# Reviewing a minibinder against a WXG100 protein

A tryptophan, set on a helix beside a phenylalanine, is the landmark of this largely hydrophobic site. The target is a WXG100 family type VII secretion target from Micromonosporaceae, and the starting design was a 66-residue minibinder that met it with two helices. All structures and binding outcomes here were predicted by computation, not measured.

Target sequence: MATMNLQIDAAQLRAALSEFQQYSAQVEAIRKTVDGSIRGIGNSWYGPARNSYNNVVDQWLADYQSTVNAPLQNLIVWFGQMIETMETAEAQNS

Starting binder: QWKKPLRIFKKLVRSSKKRGKSYKRIYRKIYRKLKKLALKYAESEEELEEVEELIEEIEEELEEMN

A model of the two together, with the target as the first chain:
């Protein structure tokens, strides 16, 4: 019997969502480690050199947000929306 | 359907190719779980074939990560 997967186990999807959130946090931890190290170098500076350096770090962070964080959040959002759709469908089938 | 999360993930891998091995290791963990779910829950044989094509593309992109 070939079962259409409209009845995907929501518990399995919730577990996957939790894993993806954990993996996203691990990626964010790598980002924070790099950011902390780089910004720590600049904390003992002042004047134009500090401003120029902090601008480079801010650009790196913005690039991370658009190329890493946003796609990861889009994946997490998709799973959340799928889970909500399935749970709504289950409630209506009773 | 399951093509969409795979396409999102492919974009993530392509945009991260210069970010290094720490990201690659984490992305492989995400990939393994996403691949398993997509193959298990594809809604039709036609969608399964499309999922398999995306999986091959993603594996190539993952191998190209630094």

Mutations always refer to the binder. Each variant was compared with the parent sequence, meaning the best design up to that point.

## Y23E+L37F

As I read the prediction, Y23E+L37F was a gain for binding. Binder Tyr23 had rested against target Val27, Ile30 and Val68, whereas Glu23 hydrogen-bonded to target Tyr64. At position 37, the larger phenylalanine kept target Leu13 and exchanged Phe79 for Gln12 and Ala16. Binder Lys33 lost some packing. Either mutation could have supplied the gain, and both entered the parent sequence.

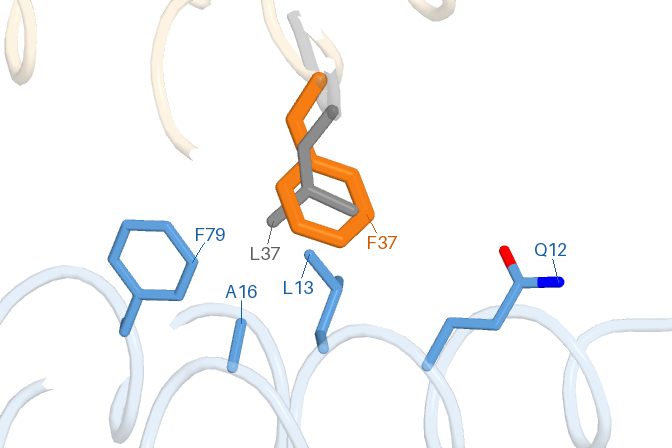
L37F beside target Gln12, Leu13, Ala16 and Phe79, with the old side chain gray, the new one orange and the target's residues blue. These views use one predicted model apiece and draw its polar contacts as dashes; the discussion ignores those that don't recur across predictions.

## K4V+S16E+K33R

K4V+S16E+K33R gave a much worse predicted binder, with no reliable placement on the target. Binder Lys4 had leaned on target Trp78, Ser16 had grazed Val68, and Lys33 had formed a salt bridge with Glu19 beside Phe20. Arginine preserves that charge, so shortening Lys4 or bringing an acid near Val68 may have mattered instead.

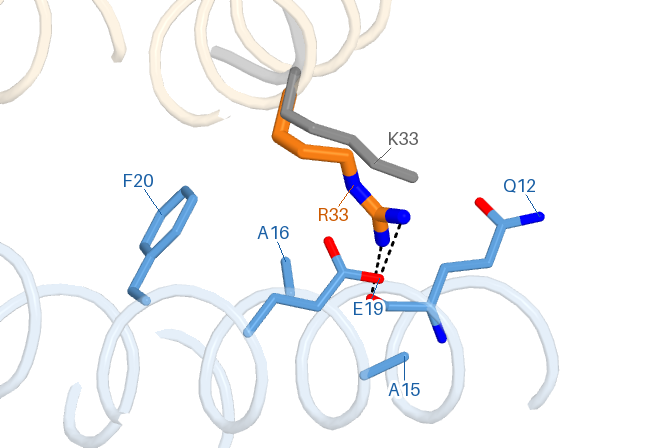
K33R with target Ala16, Glu19 and Phe20.

## S15K+K33F

S15K+K33F sharply weakened predicted binding and left the docking uncertain. Binder Ser15 had hydrogen-bonded to the backbone of target Thr67, a short reach poorly suited to lysine. Phenylalanine at 33 could not keep the salt bridge to target Glu19. Either change could have been responsible.

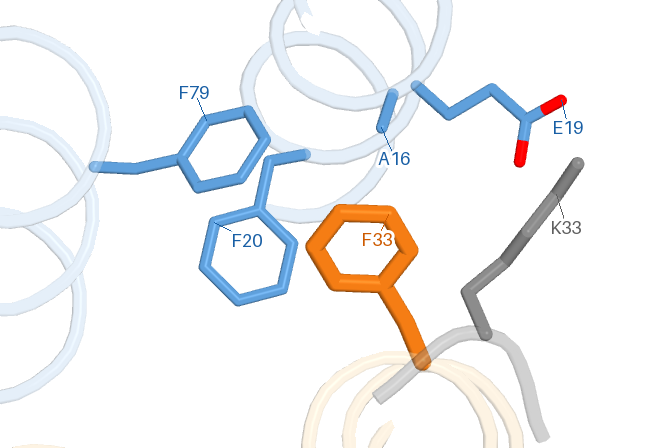
K33F with target Ala16, Glu19, Phe20 and Phe79.

## I26N

For predicted binding, I26N was severely detrimental, and no dependable complex emerged. Binder Ile26 had lain against the ring of target Tyr23. This lone mutation suggested that a polar amide was a poor substitute for hydrocarbon there.

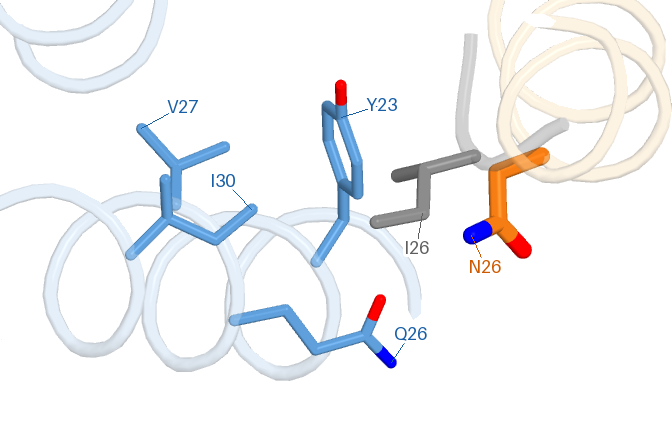
I26N with target Tyr23, Gln26, Val27 and Ile30.

## L12R+F37Y

I read L12R+F37Y as a large predicted loss, with the binder's position unresolved. Binder Leu12 had nestled among target Val68, Pro71 and Leu72, an unwelcoming place for a charge. Tyrosine also added a hydroxyl to the ring that had met target Gln12, Leu13 and Ala16, but its share of the loss was unclear.

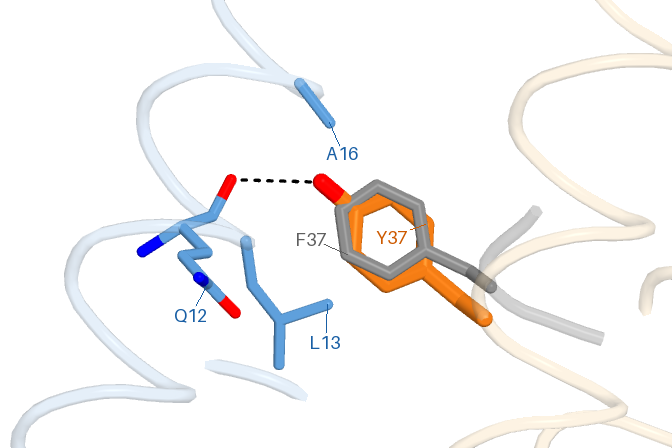
F37Y with target Gln12, Leu13 and Ala16.

## W2F+L34A+F37L

W2F+L34A+F37L was probably a far worse binder, and the modelling found no convincing fit. Binder Trp2 had touched target Leu13 and Phe79, Leu34 had met Leu75 and Phe79, and Phe37 had also covered Leu13. Every replacement was smaller, which plausibly left this hydrophobic patch underfilled.

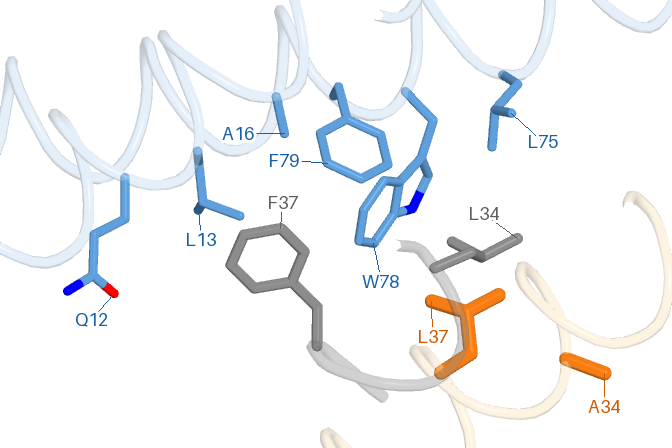
F37L and L34A, laid onto the parent's pose, with target Leu13, Leu75 and Phe79.

## K33S+L34M+F37L

K33S+L34M+F37L greatly weakened modelled binding, leaving no trustworthy arrangement. Serine removed the charge facing target Glu19, methionine put a more flexible chain where Leu34 had met target Leu75 and Phe79, and leucine removed the ring at 37. Leu37 had served in the starting design, so it seemed unlikely to explain everything.

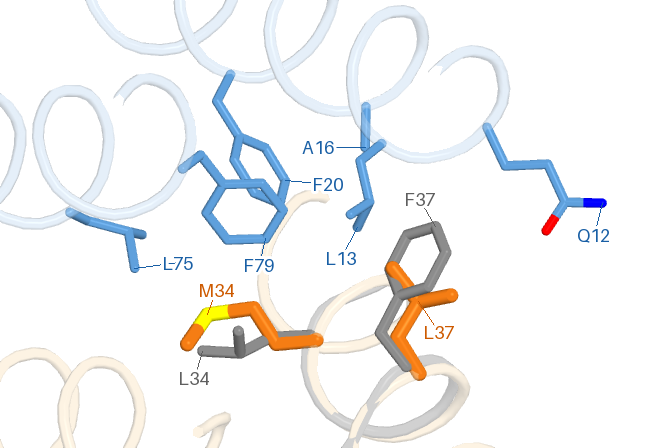
F37L and L34M, laid onto the parent's pose, with target Leu13, Phe20, Leu75 and Phe79.

## I26S

In the prediction, I26S was highly detrimental, and the binder could not be placed with confidence. Serine offered little to cover target Tyr23. Together with the asparagine result, this pointed to a need for nonpolar bulk at binder position 26.

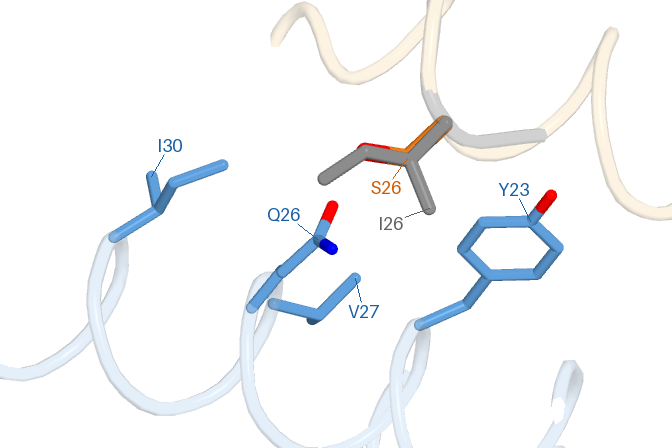
I26S, laid onto the parent's pose, with target Tyr23, Gln26, Val27 and Ile30.

## R19E+F37I

R19E+F37I amounted to a major loss in predicted binding, without a credible docked structure. Binder Arg19, in a loop, had lain along target Tyr64 and hydrogen-bonded to Thr67. Glutamate reversed its charge near target Asp63, possibly causing repulsion, while isoleucine replaced the ring against target Leu13 and Ala16. Their effects could not be separated.

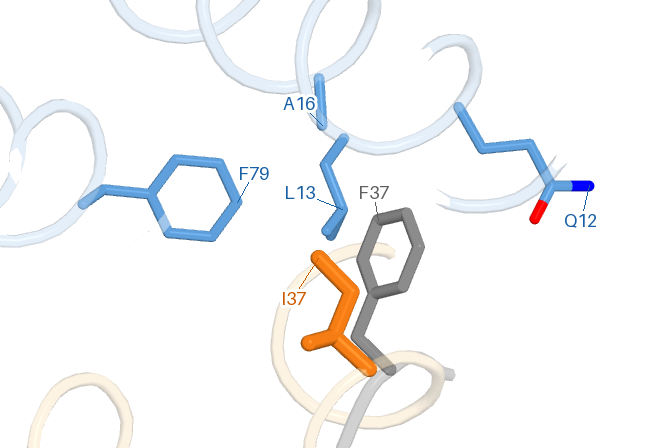
F37I with target Gln12, Leu13, Ala16 and Phe79.

## I8W+S16V

I8W+S16V was expected to bind far worse, and its placement was doubtful. Binder Ile8 had touched target Leu75, while Ser16 had only skimmed Val68. Both replacements were hydrophobic but larger, so crowding, especially from tryptophan, was one possible cause.

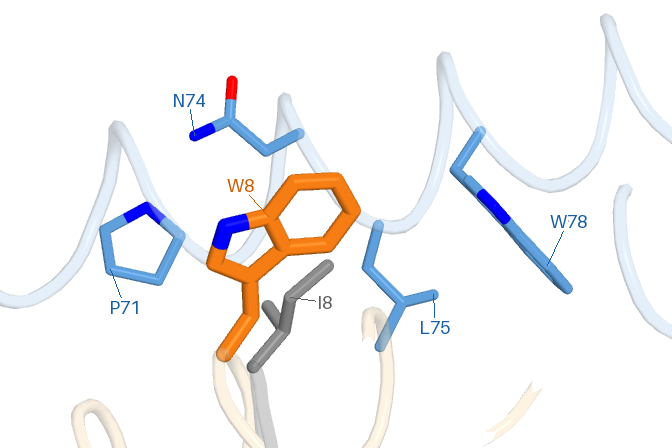
I8W with target Pro71, Asn74, Leu75 and Trp78.

## L12G+I30V+F37Y

L12G+I30V+F37Y drastically weakened computed binding and produced no settled pose. Glycine removed the side chain facing target Val68, Pro71 and Leu72, and may have loosened the helix. Valine shortened binder Ile30, which had met target Phe20 and Tyr23. Tyr37 again came with other mutations, so its own effect remained unknown.

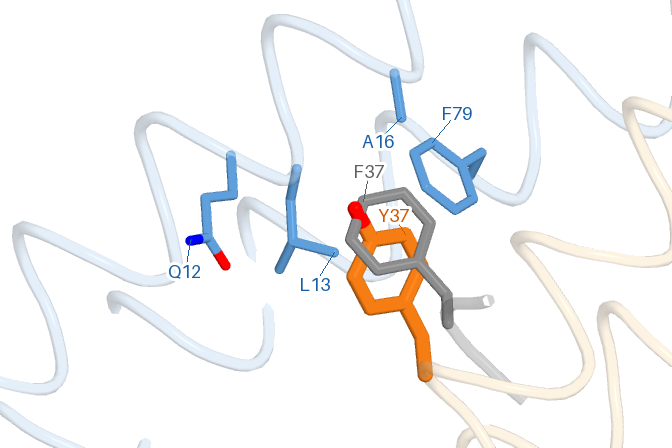
F37Y with target Gln12, Leu13, Ala16 and Phe79.

## K4L+L12F

For modelled binding, K4L+L12F was strongly detrimental. Binder Leu4 retained lysine's contact with target Trp78, but Phe12 kept only target Pro71, losing Val68 and Leu72. The binder shifted, its Ile8 left target Leu75, and its Ser15 lost the backbone hydrogen bond to Thr67. The ring at 12 may have fitted poorly where leucine had sat.

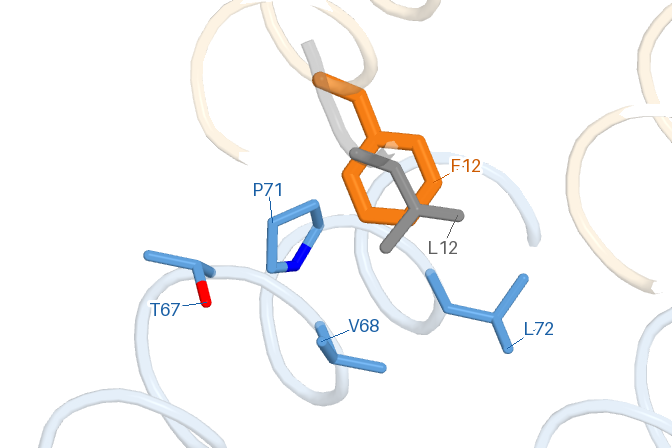
L12F with target Thr67, Val68, Pro71 and Leu72.

## S22K

The way I see it, S22K was a large predicted gain. Binder Ser22, on the second helix, had scarcely reached target Ile30, whereas lysine lay against it. Lysine's long hydrocarbon stem can cover a nonpolar residue while its charge stays in water, and it favors helices more than serine does. Either property may have helped. Lys22 joined the parent sequence.

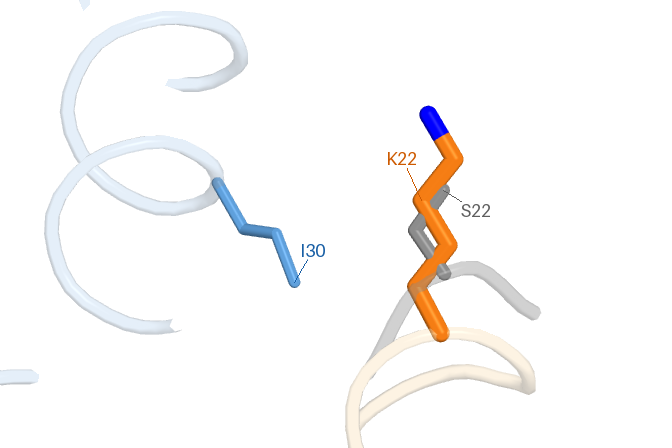
S22K with target Ile30.

## R19H+E23Y+S44M

R19H+E23Y+S44M was predicted to be a much poorer binder, with no well-defined complex. In the parent sequence, binder Arg19 had formed a salt bridge with target Asp63 and contacted Tyr64, Thr67 and Val68. Shorter, mostly neutral histidine was unlikely to reproduce that. Restoring binder Tyr23 also removed the glutamate that hydrogen-bonded to target Tyr64. Binder Ser44 had made no lasting target contact.

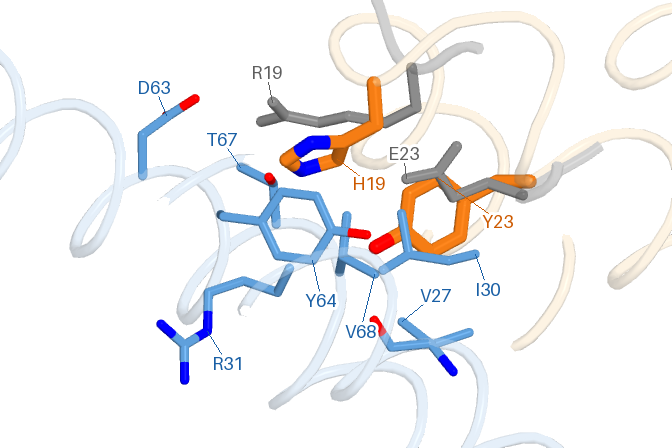
R19H and E23Y, laid onto the parent's pose, with target Ile30, Asp63, Tyr64, Thr67 and Val68.

## S15M

S15M left predicted binding about as it was. Methionine gave up the hydrogen bond to the backbone of target Thr67 but lay against Thr67 and Pro71. Nearby contacts shuffled, with binder Leu12 losing target Val68 and binder Glu23 moving its packing from target Ile30 to Tyr64. New packing apparently offset the losses, so the hydrogen bond seemed replaceable. The parent sequence kept Ser15.

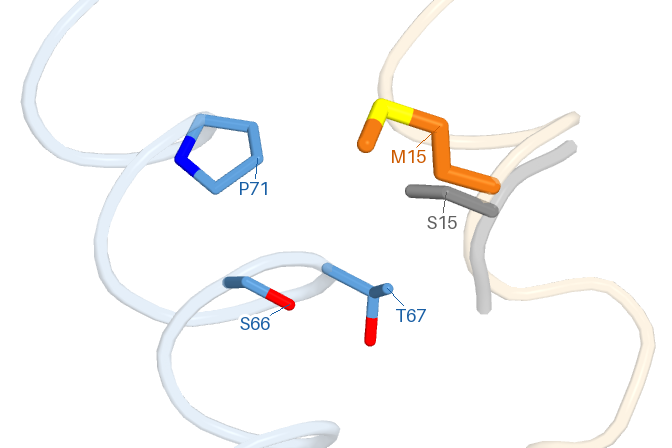
S15M with target Ser66, Thr67 and Pro71.

## P5V+I8P+K40M

For predicted binding, P5V+I8P+K40M was beneficial. Binder Pro5 had touched target Met82, and valine added Trp78 and Phe79. Pro8 kept isoleucine's contacts with target Leu75 and Trp78. Lys40 had brushed target Asp9 and Gln12, while Met40 found no steady partner. Binder Trp2 lost target Leu13, and Ile26 lost target Gln26. Valine's wider hydrophobic coverage was a plausible cause of the gain, though untested alone. All three mutations were kept.

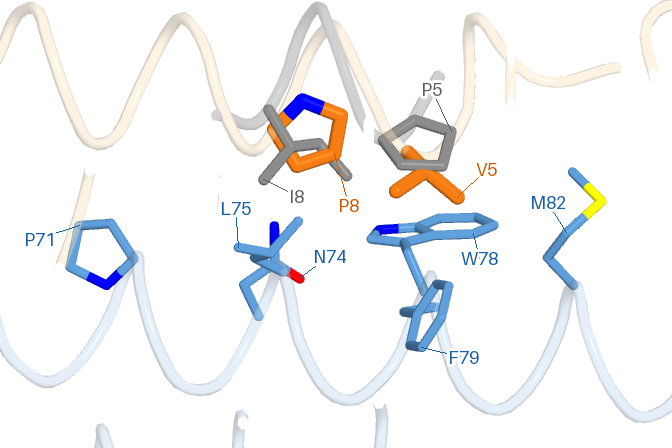
I8P and P5V with target Leu75, Trp78, Phe79 and Met82.

## The final design

The best design combined P5V+I8P+S22K+Y23E+L37F+K40M. It was predicted to bind far better than the start, with a confidently modelled interface.

Final binder: QWKKVLRPFKKLVRSSKKRGKKEKRIYRKIYRKLKKFALMYAESEEELEEVEELIEEIEEELEEMN

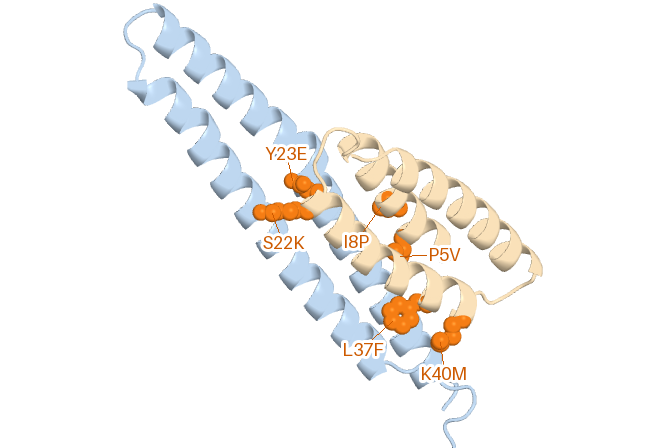
The final complex, with the target pale blue, the binder pale orange and side chains that differ from the start as orange spheres.

## What the target wants

The predictions favored well-fitted hydrophobic coverage. Binder Trp2, Val5, Pro8 and Leu34 covered the patch formed by target Leu75, Trp78, Phe79, Met82 and Met86, with Phe37 and Tyr41 extending onto target Leu13. Binder Leu12 fitted against target Val68, Pro71 and Leu72, and binder Ile26 and Ile30 covered target Phe20, Tyr23 and Val27 between them.

Around these, the favored design used long charged side chains: binder Lys22 against target Ile30, Arg19 paired with Asp63, Glu23 with Tyr64, and Lys33 with Glu19. Position 15 accepted serine or methionine.

The clearest evidence, from single mutations, favored lysine over serine at 22 and argued against small polar residues at 26. More tentatively, because those mutations came in groups, the predictions disfavored charge, glycine or an aromatic ring at 12, tryptophan at 8, smaller side chains around target Phe79, and loss of the positive charge at 19 or 33.